Researcher: What surface does this minibinder cover on its target, the DNA/pantothenate metabolism flavoprotein C-terminal domain-containing protein from Neoptera?

The target is: MPSTWEEFYAENPPPSDLDKNKQRVQEFCQKQLEHGSHIVLVTSGGTTVPLEHLTVRFVDNFSAGTRGASSAEYFLNSGYAVIFMHRIKSIEPFVRHVMGSKFLDMLQVSSSSNGSPTISVKPSEVDNLLPILSKYKAAQESQKLLQVGFTTLSDYLWLLRAICECLSAFGSRAMLYLAAAVSDFYVPAEQMPTHKIQSQDGVPTIHLELVPKILQPLVSLWVPSAYVVSFKLETDENILIKKARSALNTYKHKIVIGNLLQSRRNRVVFVTTHDESEARLTHSQEQQGLEIEELIVAHLKREHEKFISGTN

The starting binder is: GDKLIIKILSKNQSLVTLIEESGVTEQLVERADSPDPDIVRFEILVRSKENLDFYILDLPLSDFPGN

Computed backbone of the complex, before any changes:
């Protein structure tokens, strides 16, 4: 018999830091409720599936986390409180603009009048860095951004439920923006070998089971009043729209954002049970450095406001 | 029923036979470059009824004795 979502939580142990992270989320949510804020959970990056207890071997559902990190910035700019639930070491809001040695290259070392070294930003880089730093500091000072990390699929599923439980108090003012690349297959804890994967005739063979469809209890039980957004990726637009529509009919959430693999940085399709529309960057907008996530968030803000008012 | 089985024929093979248990309609497996010389990396594209997924599988070179 395939595992139910309830069996997943009964049979797979929670991450050791779950209670600590749930408390952080609860405190964040209480503060935002007092302010009357709209809130969004942004999931970002890809999950990994350990193939053994010693965690030497993994299968990653790869995502750099660009969609989620960029969207989190635009949600903050639009007045949302943001819970950014991300794969550890994936792309993060604000710092994504200065990754790698780029940040060090913006700095210079100089001597003060007393001969002590000082570190400052190169004058030529101030205009590039100041907007980023100002927005980062504003988000910290307003306390509208909370970052919580995951690594494995199991950690993701446990953390997702815990956060949803905290979000239920927001009712329709909560949005879930489920942009993470979540594995469809995993090794259940009770089936996981203690040592390396068994080989037959010197050939590694890996057995994975289907992950339970947690979007069903998420929409129906955990956050039944929230505005839930899911994502689909495909290579053919007709297949994309068909799968998106099918998911809406199955899970009863509000919208699916569809990406075609070749164009996902400059175009998305919005699919609801009743219609389809798109957002596309113009050539001029691309040259100006605008991101598709700005258009996505603007669209979702309008739709979320209609949803809250009961006009959806 | 709803299982995915990945069989890696050798560290140098770009082809993997997947035994479809349900819902998988297309798959492509390729050997990829790894930044770690002791790791063998495969890139795996899986299309199912619900999703198109891209997986990265890293295995230690020691899993492939005699290769």
């Amino acid at each position: 018999m395939p595992s139910t979502w309830e069996e997943f939580y009964a049979e797979n142990p929670p991450p050791s830091d779950l209670d600590k992270n749930k408390q952080r989320v609860q405190e964040f949510c209480q503060k935002q409720l007092e302010h009357g804020s709209h809130i969004v959970l942004v999931t970002s990056g890809g999950t990994t599936v350990p193939l053994e207890h010693l965690t030497v071997r993994f299968v990653d559902n790869f995502s750099a986390g660009t969609r989620g990190a960029s969207s989190a910035e635009y949600f903050l700019n639009s007045g949302y409180a943001v819970i950014f639930m991300h794969r550890i070491k994936s792309i993060e809001p604000f710092v994504r603009h200065v990754m790698g040695s780029k940040f060090l290259d913006m700095l210079q070392v100089s001597s003060s009048s007393n001969g002590s070294p000082t570190i400052s930003v190169k004058p030529s880089e101030v205009d590039n860095l100041l907007p980023i730093l100002s927005k980062y500091k504003a988000a910290q000072e307003s306390q509208k951004l909370l970052q919580v990390g995951f690594t494995t699929l199991s950690d993701y599923l446990w953390l997702l439920r815990a956060i949803c439980e905290c979000l239920s108090a927001f009712g329709s003012r909560a949005m879930l923006y489920l942009a993470a690349a979540v594995s469809d297959f995993y090794v259940p804890a009770e089936q996981m070998p203690t040592h390396k994967i068994q080989s037959q005739d010197g050939v590694p063979t890996i057995h994975l089971e289907l992950v339970p469809k947690i979007l069903q209890p998420l929409v129906s039980l955990w956050v039944p009043s929230a505005y839930v957004v899911s994502f689909k990726l495909e290579t053919d637009e007709n297949i994309l729209i068909k799968k998106a529509r099918s998911a809406l009919n199955t899970y009863k959430h509000k919208i699916v954002i569809g990406n075609l693999l070749q164009s996902r940085r400059n175009r998305v399709v919005f699919v609801t049970t009743h219609d389809e529309s798109e957002a596309r960057l113009t050539h001029s907008q691309e040259q100006q450095g605008l991101e598709i996530e700005e258009l996505i968030v603007a669209h979702l803000k309008r739709e979320h406001e209609k949803f809250i008012s009961g006009t959806n | 029923g709803d299982k995915l089985i990945i069989k890696i024929l050798s560290k140098n093979q770009s082809l993997v036979t997947l035994i479809e248990e349900s819902g998988v309609t297309e798959q492509l497996v390729e050997r990829a470059d790894s930044p770690d010389p002791d790791i063998v990396r495969f890139e795996i594209l899986v299309r199912s009824k619900e999703n198109l997924d891209f997986y990265i599988l890293d295995l230690p070179l020691s899993d492939f004795p005699g290769n």

Modeller: It lies along two target strands and reaches neighbouring loops and a helix, meeting both hydrophobic and charged residues. All structures and binding outcomes here come from computation, not experiment.

Researcher: What does Leu4Trp do in the binder's first strand?

Modeller: Predicted binding is unchanged, so the start remains the incumbent, our best design so far. Tryptophan keeps leucine's contacts with target Phe185 and Leu208 and reaches Asp184, but binder Asp2 loses its backbone hydrogen bond to target Leu210.

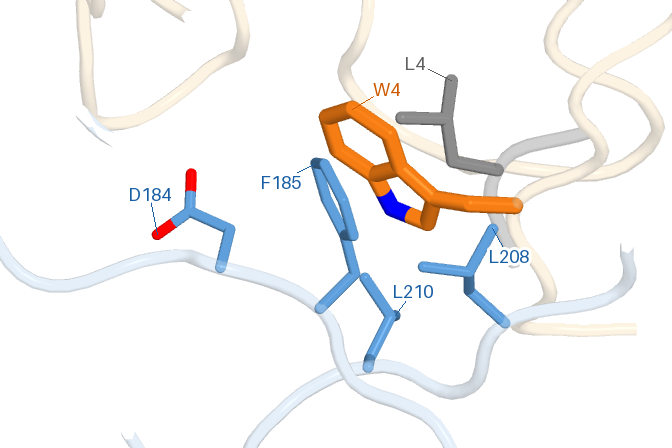
Leu4Trp, with the old side chain gray, the new one orange, and target Asp184, Phe185, Leu208 and Leu210 blue. The close-ups each come from a single predicted structure, whose polar contacts are dashed; only those that persist from model to model count as bonds in the text.

Researcher: And Tyr55Phe, in the fifth strand?

Modeller: Predicted affinity holds level. The ring still rests against target Val59 and Asn61, but without the hydroxyl it loses Ser183 and the hydrogen bond to Asp184's backbone. That bond appears dispensable.

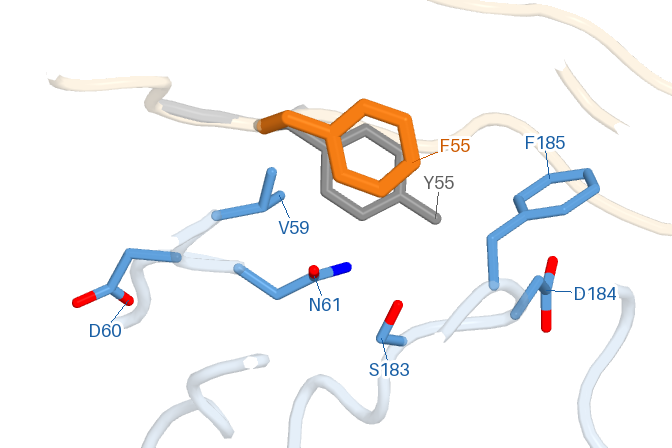
Tyr55Phe beside target Val59, Asn61, Ser183 and Asp184.

Researcher: How does Lys49Pro fare in the binder loop before that strand?

Modeller: It leaves predicted binding unchanged. Either residue only grazes target Lys243, so there seems little to lose.

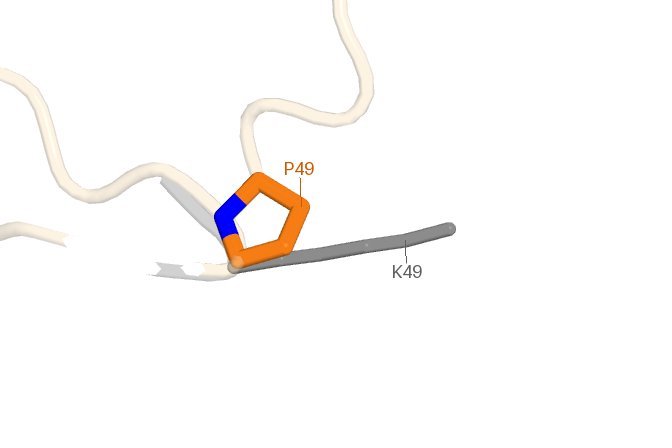
Lys49Pro, with no target residue near enough to draw.

Researcher: What about Asp58Glu in the fifth strand?

Modeller: Predicted affinity is about the same. The longer acid still only skirts target Arg57 and Phe58, and a new salt bridge from binder Asp63 to target Lys196 brings no evident benefit.

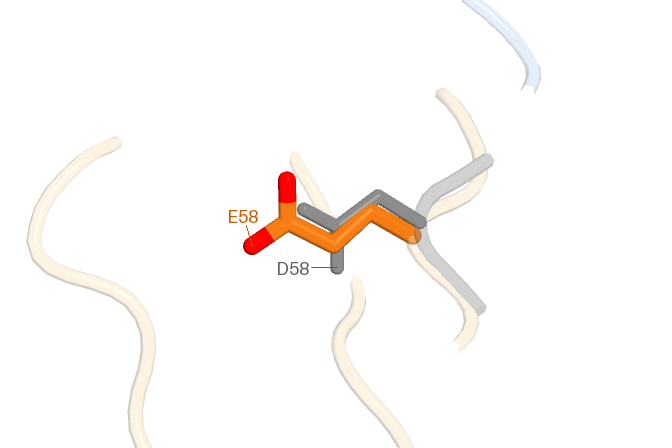
Asp58Glu, with no target residue within drawing range.

Researcher: Suppose a candidate combines Asp53Ser and Asp58Val in that strand with Asp63Gln in the following loop?

Modeller: Predicted affinity falls sharply, and the incumbent stays. The binder has no reliable placement, so its new contacts are unknown. Losing binder Asp63's salt bridge to target Arg57 could matter, but no substitution can be blamed individually.

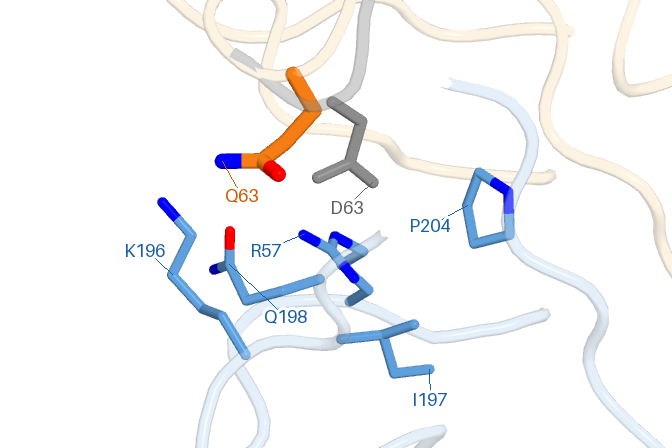
Asp63Gln near target Arg57, Lys196 and Pro204.

Researcher: What comes of Lys3Thr in the first strand?

Modeller: By the model, this candidate is about as likely to bind. Both side chains merely brush target Phe185, Leu208 and Glu209, suggesting that lysine's charge contributes little.

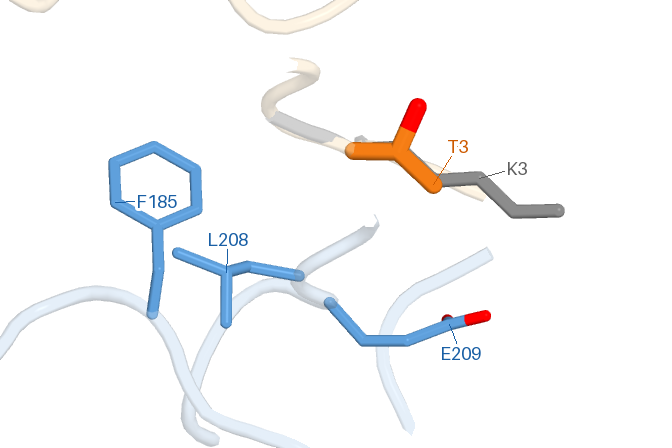
Lys3Thr alongside target Phe185, Leu208 and Glu209.

Researcher: And Leu52Phe in the fifth strand?

Modeller: Predicted binding is unchanged. Leucine lies against target Glu234, and the larger ring also reaches Leu233 and Thr235. The extra contact earns nothing, so leucine stays.

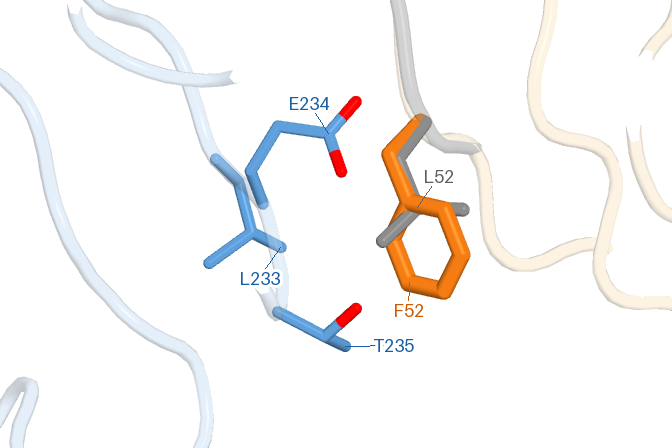
Leu52Phe with target Leu233, Glu234 and Thr235.

Researcher: What does Asp53Gln do next door?

Modeller: Predicted affinity rises, making this the incumbent. The old aspartate sits near target Asp184, negative against negative. Neutral glutamine fits against target Ser183 and Asp184 and hydrogen-bonds to the backbones of Val182 and Asp184. Relieved repulsion and an amide able to donate hydrogen bonds probably both help.

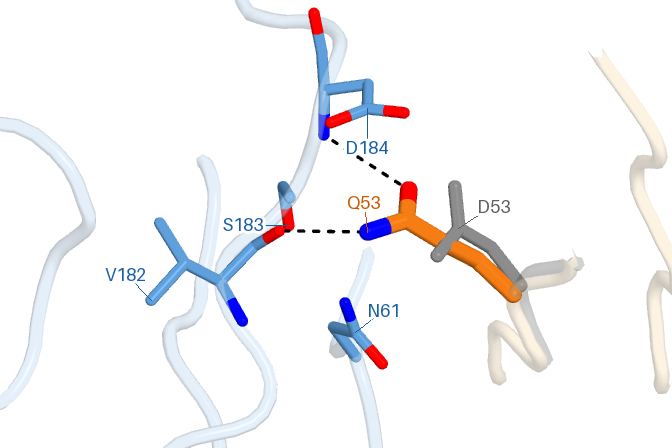
Asp53Gln among target Asn61, Val182, Ser183 and Asp184.

Researcher: And Phe54Leu, one position along?

Modeller: Predicted binding is greatly improved, and Leu54 joins Gln53 in the incumbent. Local contacts don't explain it: phenylalanine's backbone hydrogen bond to target Phe62 gives way to glancing contact. Elsewhere, binder Ile6 gains packing against target Ile206, and binder Leu18 and Tyr55 against target Phe185, though binder Gln53 and Pro60 lose some. Perhaps the smaller side chain lets the binder settle differently.

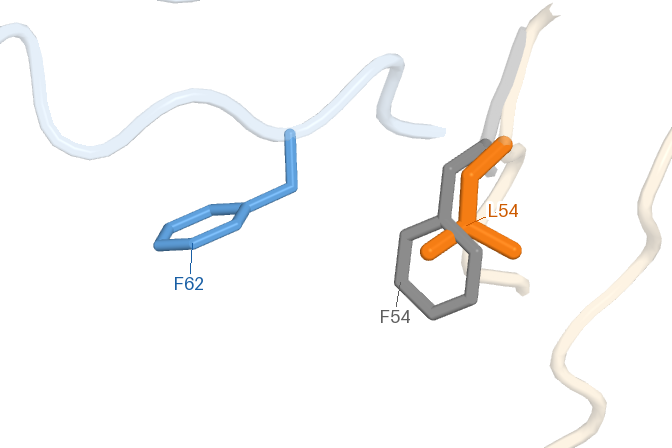
Phe54Leu next to target Phe62.

Researcher: How about Ile5Leu in the first strand?

Modeller: There is no real change in predicted affinity. Both isomers lean on target His207, apparently offering equivalent hydrophobic surface.

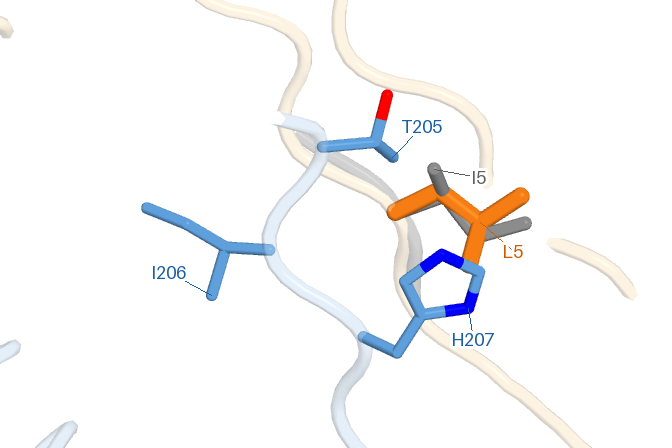
Ile5Leu beside target Thr205, Ile206 and His207.

Researcher: What happens with Tyr55His in the fifth strand?

Modeller: The candidate is far less likely to bind, by the model, and is dropped. Tyrosine nestles among target Val59, Asn61, Ser183 and Phe185 and bonds to Asp184's backbone, whereas histidine yields no dependable arrangement. Since phenylalanine is tolerated in the starting binder, the likelier problem is a smaller, more polar ring rather than the missing hydroxyl.

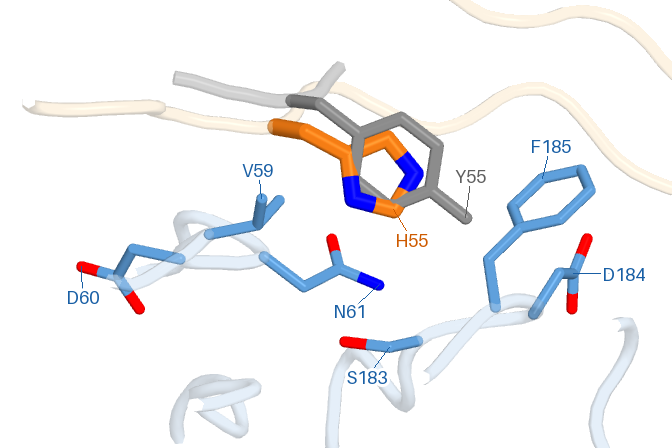
Tyr55His with target Val59, Asn61, Ser183 and Phe185.

Researcher: And Arg47His in the fourth strand?

Modeller: Predicted binding is unchanged, so the incumbent stands. Arginine forms a salt bridge with target Glu234 and a hydrogen bond to Thr235, but sits near positive Lys243. Histidine instead touches and hydrogen-bonds to Glu234. Lost attraction and relieved repulsion may cancel.

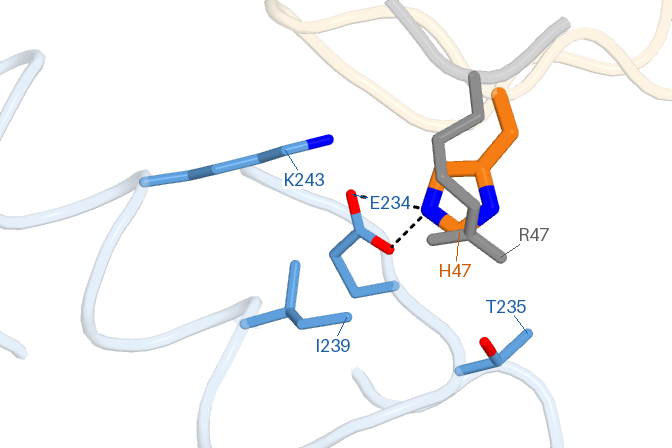
Arg47His near target Glu234, Thr235 and Lys243.

Researcher: What about Val24Ile in the third strand, Ser48Thr in a loop and Leu54Phe in the fifth strand together?

Modeller: Predicted affinity is lower, and none is kept. Binder position 24 has no lasting target contact either way. Thr48 retains serine's backbone hydrogen bond with target Lys243 and adds contact with Phe185. Binder Phe54 bonds to and rests on target Phe62, while binder Tyr55 loses target Phe185. This fits a preference for leucine at 54, without isolating it.

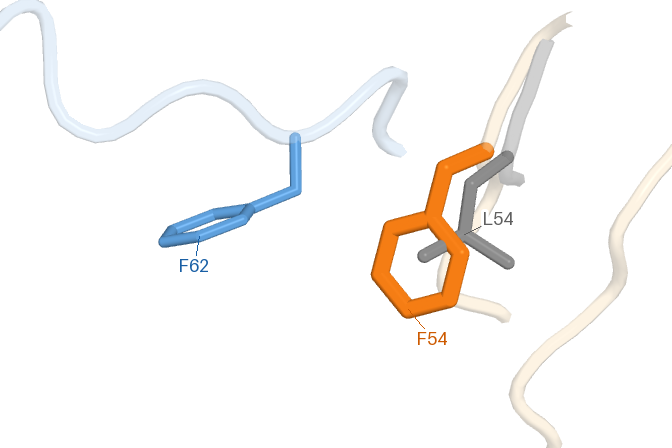
Leu54Phe next to target Phe62.

Researcher: How does Asp2Pro fare in the binder's opening loop?

Modeller: Predicted binding is greatly reduced, so aspartate stays. It lies against target Leu210, hydrogen-bonded backbone to backbone, while proline only skims Leu208 and Glu209. Proline lacks an amide hydrogen and restricts the backbone, and either feature could break that pairing.

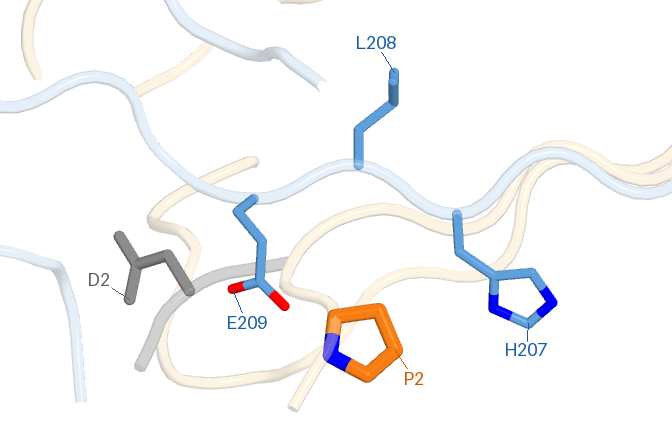
Asp2Pro, with the old binder overlaid on the new pose, near target His207, Leu208 and Glu209.

Researcher: And the loop substitution Lys49Arg?

Modeller: Predicted affinity hardly moves. Arginine keeps the positive charge and, like lysine and proline, scarcely meets target Lys243.

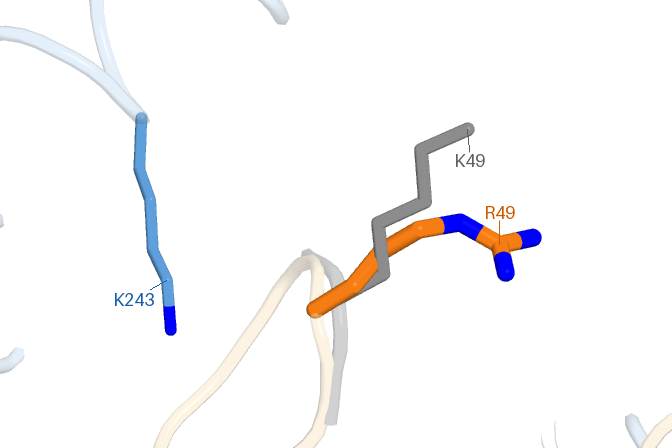
Lys49Arg near target Lys243.

Researcher: What of Ser14Ile in the second strand, with Leu45Gln and Arg47His in the fourth?

Modeller: Predicted affinity is higher, and all three enter the incumbent. Binder position 14 has no persistent target contact before or after, while Gln45 newly brushes target Leu261. His47 gives up arginine's bonds to target Glu234 and Thr235, along with the like-charge encounter at Lys243. Elsewhere, binder Lys7 gains target Thr205, and binder Gln53 gains Ser183 contact and a hydrogen bond to target Asn61, though binder Tyr55 and Asp63 lose contacts. Arg47His alone is neutral, so the gain seems to need at least one companion.

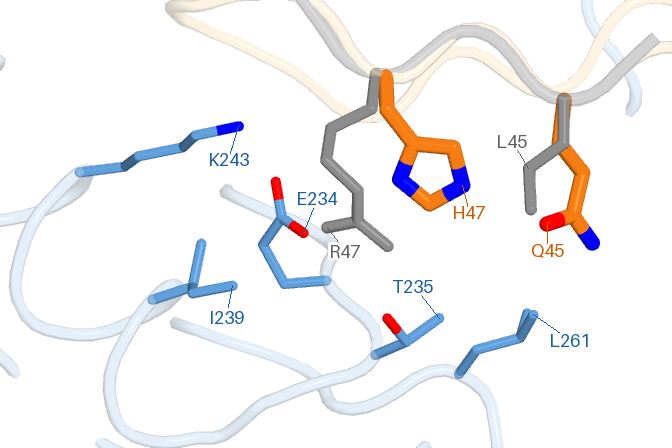
Arg47His and Leu45Gln with target Glu234, Thr235, Lys243 and Leu261.

Researcher: Which design is best overall?

Modeller: The one carrying Ser14Ile, Leu45Gln, Arg47His, Asp53Gln and Phe54Leu. Its predicted affinity is far higher than the start's, and its interface is confidently modelled. Here binder Leu54 makes the backbone bond to target Phe62 and also contacts Leu233.

Its sequence is: GDKLIIKILSKNQILVTLIEESGVTEQLVERADSPDPDIVRFEIQVHSKENLQLYILDLPLSDFPGN

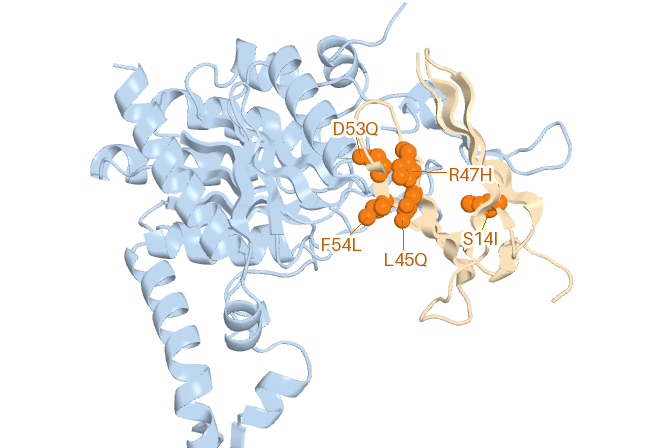
The whole final complex, with the target pale blue, the binder pale orange and side chains differing from the start as orange spheres.

Researcher: So what does this target want from a binder?

Modeller: The predictions favor backbone pairing along two stretches: binder Asp2, Leu4, Ile6 and Ile8 with target Leu210, Leu208, Ile206 and Pro204, and binder Leu54 and Ile56 with target Phe62 and Asp60. Hydrophobic binder Leu4 and Leu18 cover target Phe185, while acidic binder Glu50 and Asp63 meet target Lys213 and Arg57.

The clearest modelled preferences in the binder are neutral, hydrogen-bonding glutamine at 53, leucine over phenylalanine at 54, and tyrosine or phenylalanine at 55. Positions 3, 5 and 49 tolerate the substitutions tried, and extra bulk at 4 or 52 adds nothing. The predictions argue against proline at 2, histidine at 55, aspartate facing target Asp184, and combining Asp53Ser, Asp58Val and Asp63Gln.